Q: The target is the bacteriophage CI repressor from Shewanella.

Target sequence: MKNCSIKNDLNGLLSMKPKTRSFFLANFNRENGTIDTKIAAAFFHVTTRTINNWVITGCPDWVDHYVSLYERSIPDSKEWDGFKFVDGRLYTPYDRLTFAPSELLKIFYDRQFNRFDRVEKNQLKIQVSELRNDDEAEAIREEIDIMIRTLEKVKQSPIVAEKMVFSERVRIKSK

Starting minibinder: MSIEEFFRELVRELREEFGGKSYESLSRRERRRIADFFLRLSAAAKAAGISREEQLAYELRFAREVRRIAQ

Co-folded model of the target and the binder:
Amino acid sequence: MKNCSIKNDLNGLLSMKPKTRSFFLANFNRENGTIDTKIAAAFFHVTTRTINNWVITGCPDWVDHYVSLYERSIPDSKEWDGFKFVDGRLYTPYDRLTFAPSELLKIFYDRQFNRFDRVEKNQLKIQVSELRNDDEAEAIREEIDIMIRTLEKVKQSPIVAEKMVFSERVRIKSK
Amino acid sequence: MSIEEFFRELVRELREEFGGKSYESLSRRERRRIADFFLRLSAAAKAAGISREEQLAYELRFAREVRRIAQ
Repeated sequence: MKNCSIKNDLNGLLSMKPKTRSFFLANFNRENGTIDTKIAAAFFHVTTRTINNWVITGCPDWVDHYVSLYERSIPDSKEWDGFKFVDGRLYTPYDRLTFAPSELLKIFYDRQFNRFDRVEKNQLKIQVSELRNDDEAEAIREEIDIMIRTLEKVKQSPIVAEKMVFSERVRIKSK
Repeated sequence: MSIEEFFRELVRELREEFGGKSYESLSRRERRRIADFFLRLSAAAKAAGISREEQLAYELRFAREVRRIAQ
């Protein structure tokens, strides 16, 4: 029985936790399938020699912890300004709009089982039209229209519904 | 399904989802998605019972396919 040989200079990758190894291979990939030490060193604020040592002999526990935290962090983009996790809840920029994980998961199930029909779509349009016709009301109307179109596609194509990402219903306020 | 068949199917999925994109232009979300592909490969290799060295060889093969998604 012949085993595939791995050079000793990659044994540290074998010892990494699967999640950490997957992170390295996805983010610091060189064309030849090894680790780009310059990019990884910049990411972790260490030297390229330190990265080489990790690849050869394994990484310290704090690297596993940092990767775990990094992958769970909220994106640094303008869309996500004001979102944060506090005590197991996702907080939004709006004081009364927070979510537990189960509430987020329930959105998927609610949309699968509580489909809007055309009557309910028209009722939502009436409610939005009773708001002042300003930028906030227009944004809300656009979000509702997107939801209605999405639900119409769900009604016609169950496979498509399983792959859609639904917009969150929010009343948008200035920070 | 053999680990080699799983690998080839995984590469097909990668190219379907990311074909034509430059590796350097991938977003954080896209790189997270690729990390999930590596985790699926790692799990399949464990289930197939191949050696850890053979598993890493498959993962390095997949890493080269990730670099070639623009080609």

A: All structures and binding outcomes here are computed, not measured.

Q: Does the binder variant Y23T+L60W+R67T outperform the parent sequence?

A: No, it is predicted to underperform badly. W60 fills out against target I6, L13 and L25, but positions 23 and 67 both lose their hydrogen bonds to the target's N29 backbone. Those losses, or the tryptophan's bulk, may be responsible.

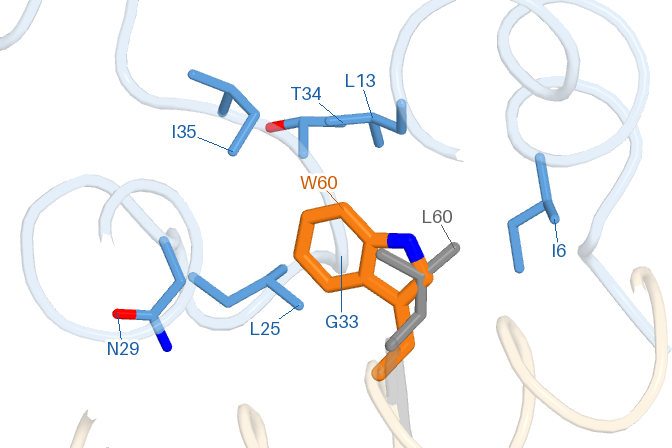
L60W near target I6, L13 and L25, with the old side chain gray, the new one orange and target residues blue. Dashes in these pictures mark polar contacts in a single prediction; some don't hold up in repeat predictions, and the text doesn't count them.

Q: Could A35F+A57G+L60V weaken the interaction?

A: Yes, it likely weakens it greatly. In helix 2, F35 spreads across target S22, F23 and A26, while binder L39 loses target P18 and binder S42 loses its hydrogen bond to target R21. The ring may displace its neighbors, and glycine may loosen helix 3.

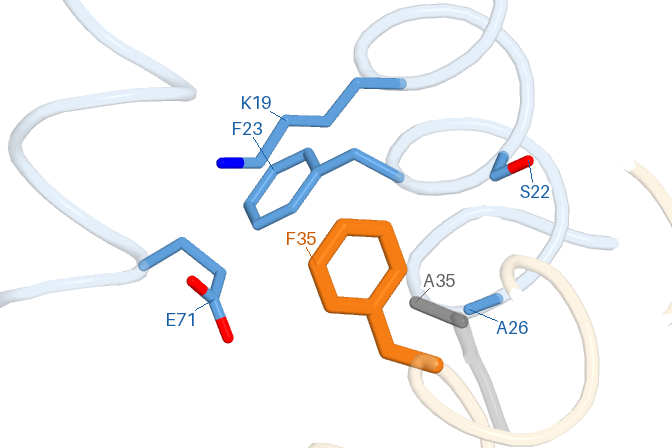
A35F beside target S22, F23 and A26.

Q: Is R28V+L56F+R67Y a stronger binder?

A: No, it is predicted to be far weaker. V28 cannot make arginine's hydrogen bonds to target Y70 and S73, and Y67 drops the bond to target N29. F56 reaches more of the target, but the binder shifts and its S42 again loses target R21.

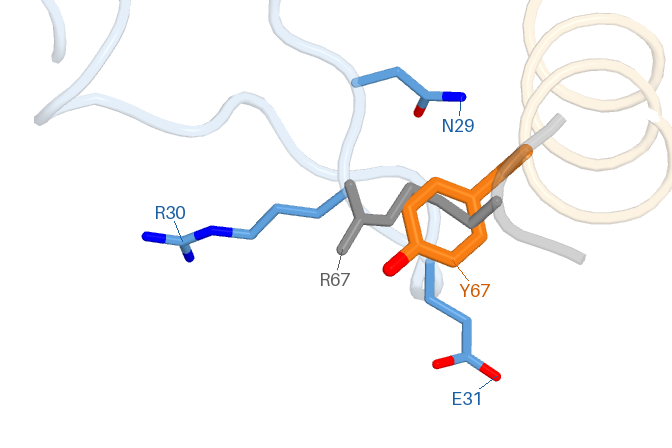
R67Y beside target N29, R30 and E31.

Q: Does R52K+Q55L+E59K outperform the parent sequence?

A: No, it does far worse computationally, with no reliable placement. In the parent, R52 hydrogen-bonds to the target's L14 backbone and E59 forms a salt bridge with target R21. Lysine at 59 would plausibly turn that attraction into repulsion.

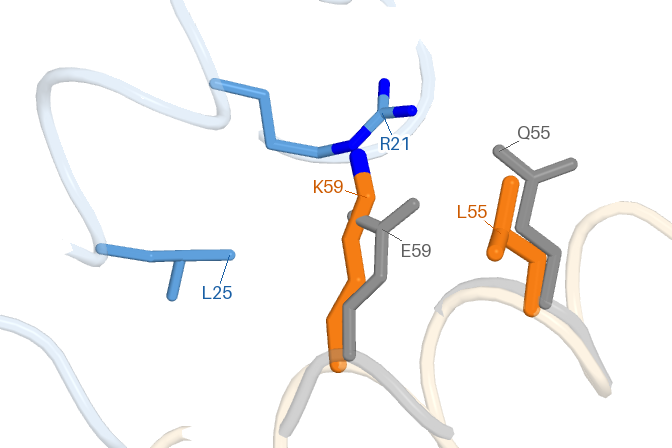
E59K and Q55L near target R21 and L25, overlaid on the parent's pose.

Q: Could Y23S+R32A+Q71Y weaken the interaction?

A: Unlikely; it should stay similar, and the parent stays. Loop position 23 loses its bonds to target A26 and N29, and position 32 leaves target E71. Y71 only grazes the target, while binder R31 gains a hydrogen bond to target N27. The lost contacts seem dispensable or replaceable.

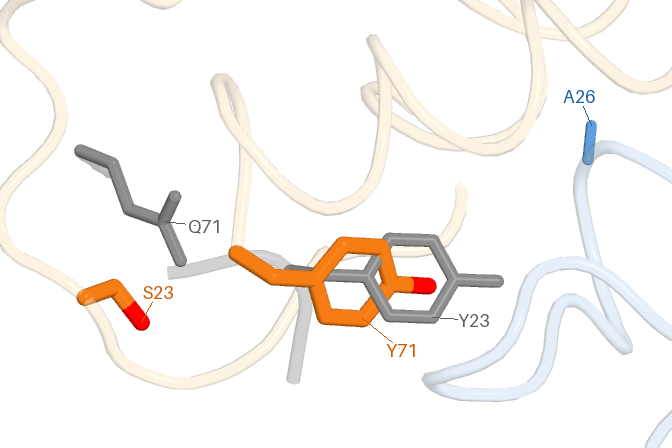
Y23S and Q71Y near target A26, with the old binder overlaid on the new pose.

Q: Is Y23F+R28F+L56Q a stronger binder?

A: No, it is modelled as far weaker, with no dependable pose. F28 cannot hydrogen-bond to target Y70 and S73, and Q56 puts a polar group where leucine lay against target L13 and L14. Either seems costlier than losing the hydroxyl of Y23.

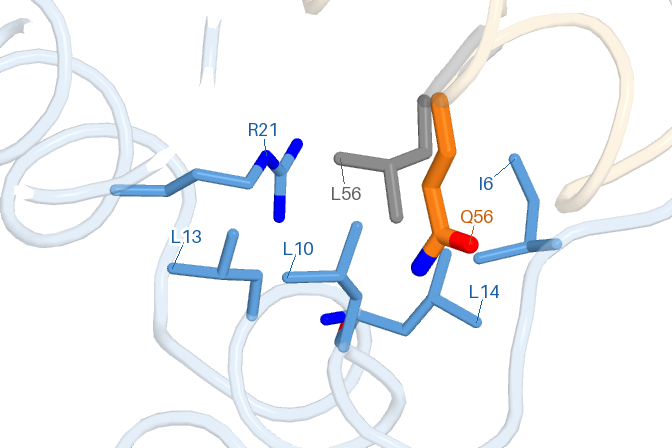
L56Q near target L13 and L14, overlaid on the parent's pose.

Q: Does E53K+A57H+R67K outperform the parent sequence?

A: No, it is predicted to underperform. H57 gains contact with target I6, which K53 only brushes. K67 still lies along target N29, R30 and E31 but lacks arginine's backbone hydrogen bond, so positive charge alone may not suffice.

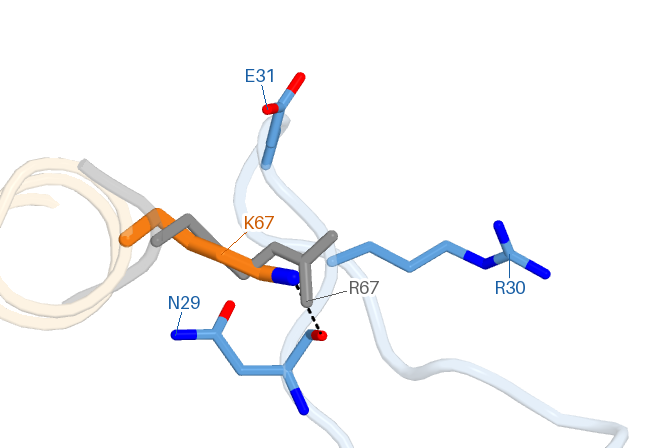
R67K beside target N29, R30 and E31.

Q: Could A35D+E59D+V66F weaken the interaction?

A: Yes, it likely weakens it sharply, and no convincing complex emerges. D35 may bury a charge near target S22 and A26, and the shorter D59 may fall short of target R21. F66 adds bulk near target N29.

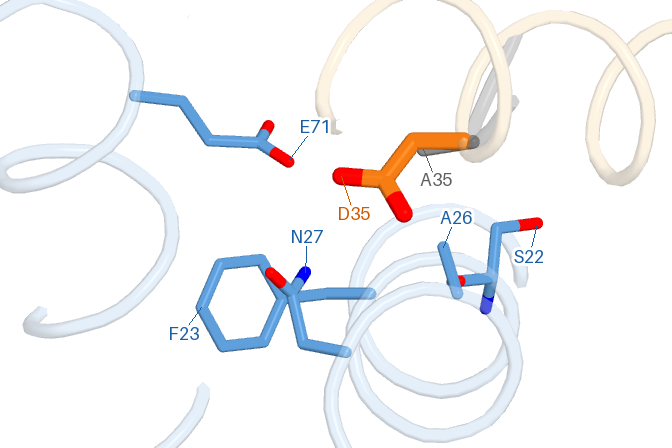
A35D near target S22 and A26, overlaid on the parent's pose.

Q: Is Y23P+R32T+A57L a stronger binder?

A: No, it is predicted to be equivalent, so the parent stays. Positions 23 and 32 again leave the target, and binder R67 loses its bond to target N29. Possibly in compensation, L57 meets target I6 and binder R31 bonds to the target's A26 backbone.

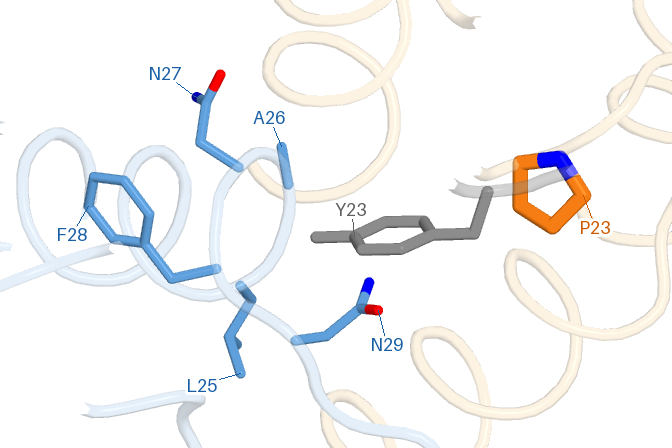
Y23P near target A26 and N29.

Q: Does R31K+S42R+Q55M outperform the parent sequence?

A: No, it is predicted to underperform severely, with its position unresolved. The parent's R31 rests on target N27, and its S42 hydrogen-bonds to target R21. Arginine at 42 would set two positive charges together, a plausible cause.

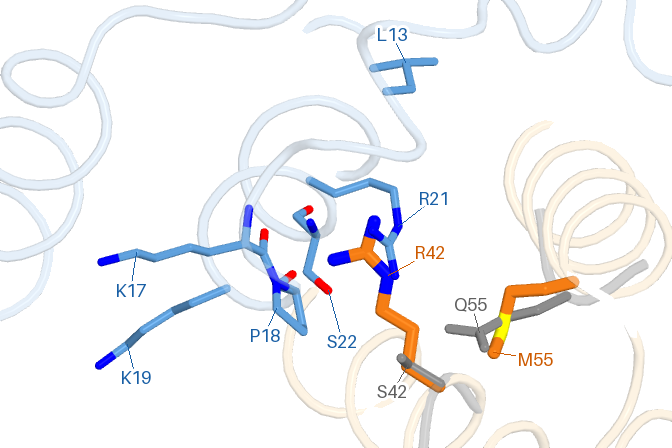
S42R and Q55M near target P18 and R21, overlaid on the parent's pose.

Q: Could S42M+Q55K+R67T weaken the interaction?

A: Yes, a large loss is expected, again without a trustworthy pose. M42 gives up serine's bond to target R21, K55 brings positive charge near that arginine, and T67 is probably too short to bond to target N29.

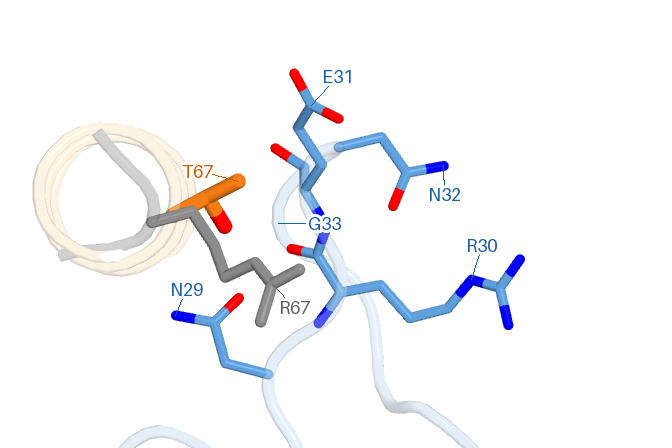
R67T near target N29, R30 and E31, overlaid on the parent's pose.

Q: Is Y23F+R32D+A63V a stronger binder?

A: No, it is computed to be much weaker and finds no clear placement. Positions 23 and 32 have tolerated other changes, but aspartate could repel target E71. Valine could also crowd the spot where the backbone of binder A63 bonds to target N29.

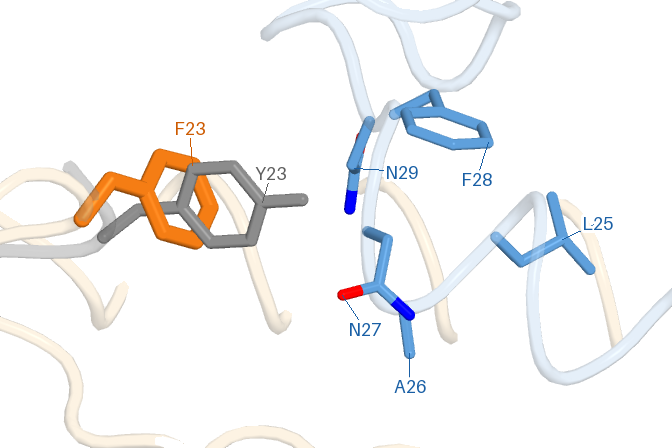
Y23F near target A26 and N29, overlaid on the parent's pose.

Q: Does F38I+S42H+E53R outperform the parent sequence?

A: Yes, it is predicted to outperform, and it becomes the parent. H42 preserves the hydrogen bond to target R21 and adds contact with target P18. Where E53 hardly reached target L14, R53 lies against it and bonds to target N11. The smaller I38 keeps target S22 and L25 but gives up A26, whose backbone now bonds to binder R31. No single mutation can be credited.

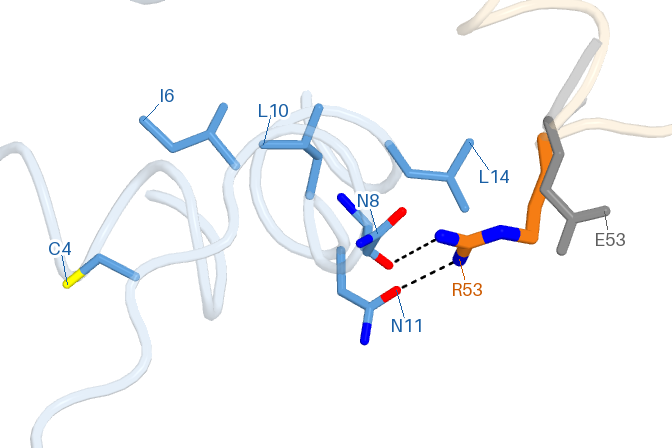
E53R beside target N11 and L14.

Q: Could R28P+K46E+R52P weaken the new parent's interaction?

A: Yes, it likely weakens it drastically, leaving the pose undetermined. The prolines remove R28's hydrogen bonds to target Y70 and S73 and R52's to target L14, and could disturb their helices. K46 had no lasting target contact.

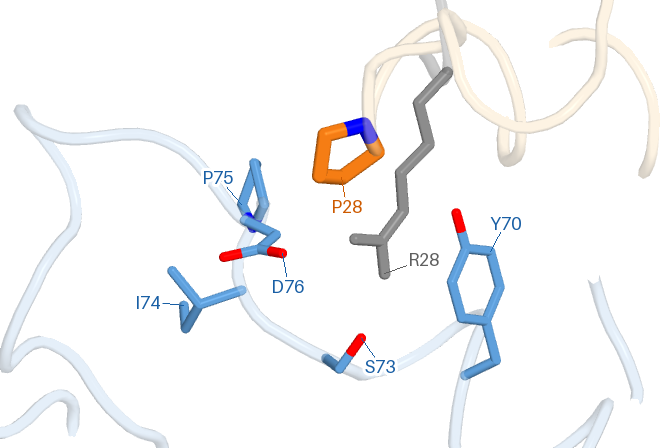
R28P near target Y70 and S73, overlaid on the parent's pose.

Q: Is S22R+Y23W+A43Y a stronger binder?

A: Yes, it is predicted to be stronger, and all three mutations carry forward. W23 covers target A26 and N29 without tyrosine's hydrogen bonds. R22 stays clear of the target, Y43 skims target P18, and binder L60 settles onto target L25. Better nonpolar packing may help, but other contacts are lost and the gain has no clear explanation.

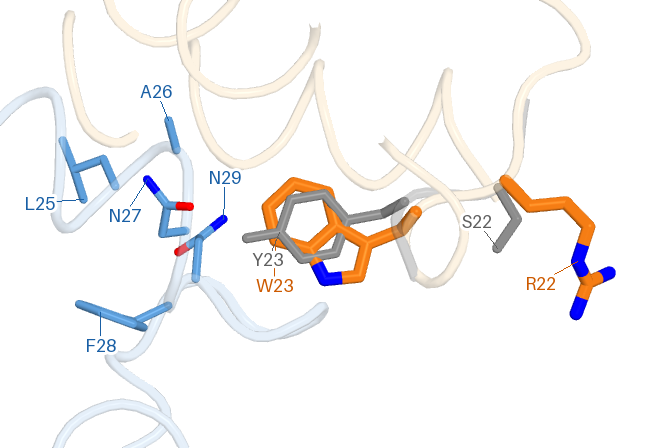
Y23W and S22R near target A26 and N29.

Q: Does E16R+R52P+Y58W outperform the parent sequence?

A: No, they are predicted to perform alike, and the parent stays. Positions 16 and 58 remain off the interface. P52 loses the bond to target L14, while binder L56 gains contact with target L13. This tolerance suggests that the earlier double-proline result owed more to R28P or K46E.

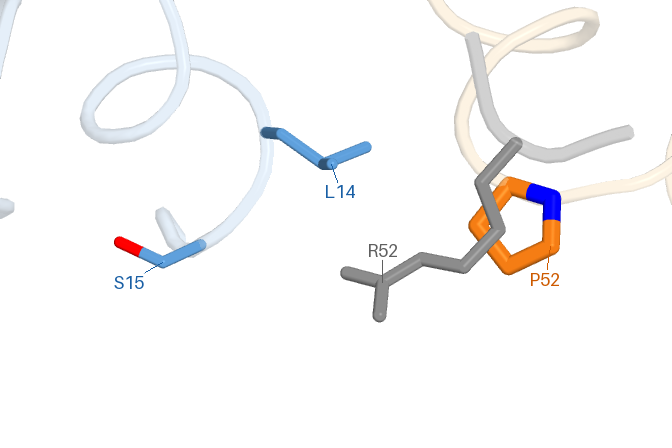
R52P beside target L14 and S15.

Q: Which design comes out best?

A: The best predicted binder adds F38I+S42H+E53R and S22R+Y23W+A43Y to the start, and its interface is modelled with confidence.

Final sequence: MSIEEFFRELVRELREEFGGKRWESLSRRERRRIADFILRLHYAAKAAGISRREQLAYELRFAREVRRIAQ

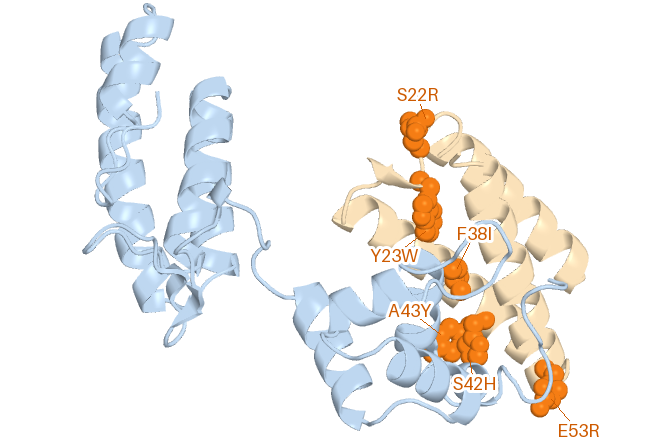
The final complex, with the target pale blue, the binder pale orange and side chains that differ from the start as orange spheres.

Q: What does this target want from a binder?

A: The predictions favor a nonpolar center: binder I38, L39, L56 and L60 against target L14, P18 and L25, with small residues at binder 35 and 63. Target R21 appears to want glutamate at 59 and a hydrogen-bonding partner such as histidine at 42.

Around that center, the models favor arginines: binder R28 for target Y70 and S73, R53 for target N11, and R67 for the loop from target N29 to E31. Tryptophan suits binder position 23, although 23, 32 and 52 all tolerate some substitutions.

The predictions argue against lysine or arginine facing target R21, replacing binder R28 or R67, and bulky rings at binder 35 or 60, even when they add contacts. Since mutations always come in groups, each preference remains an inference.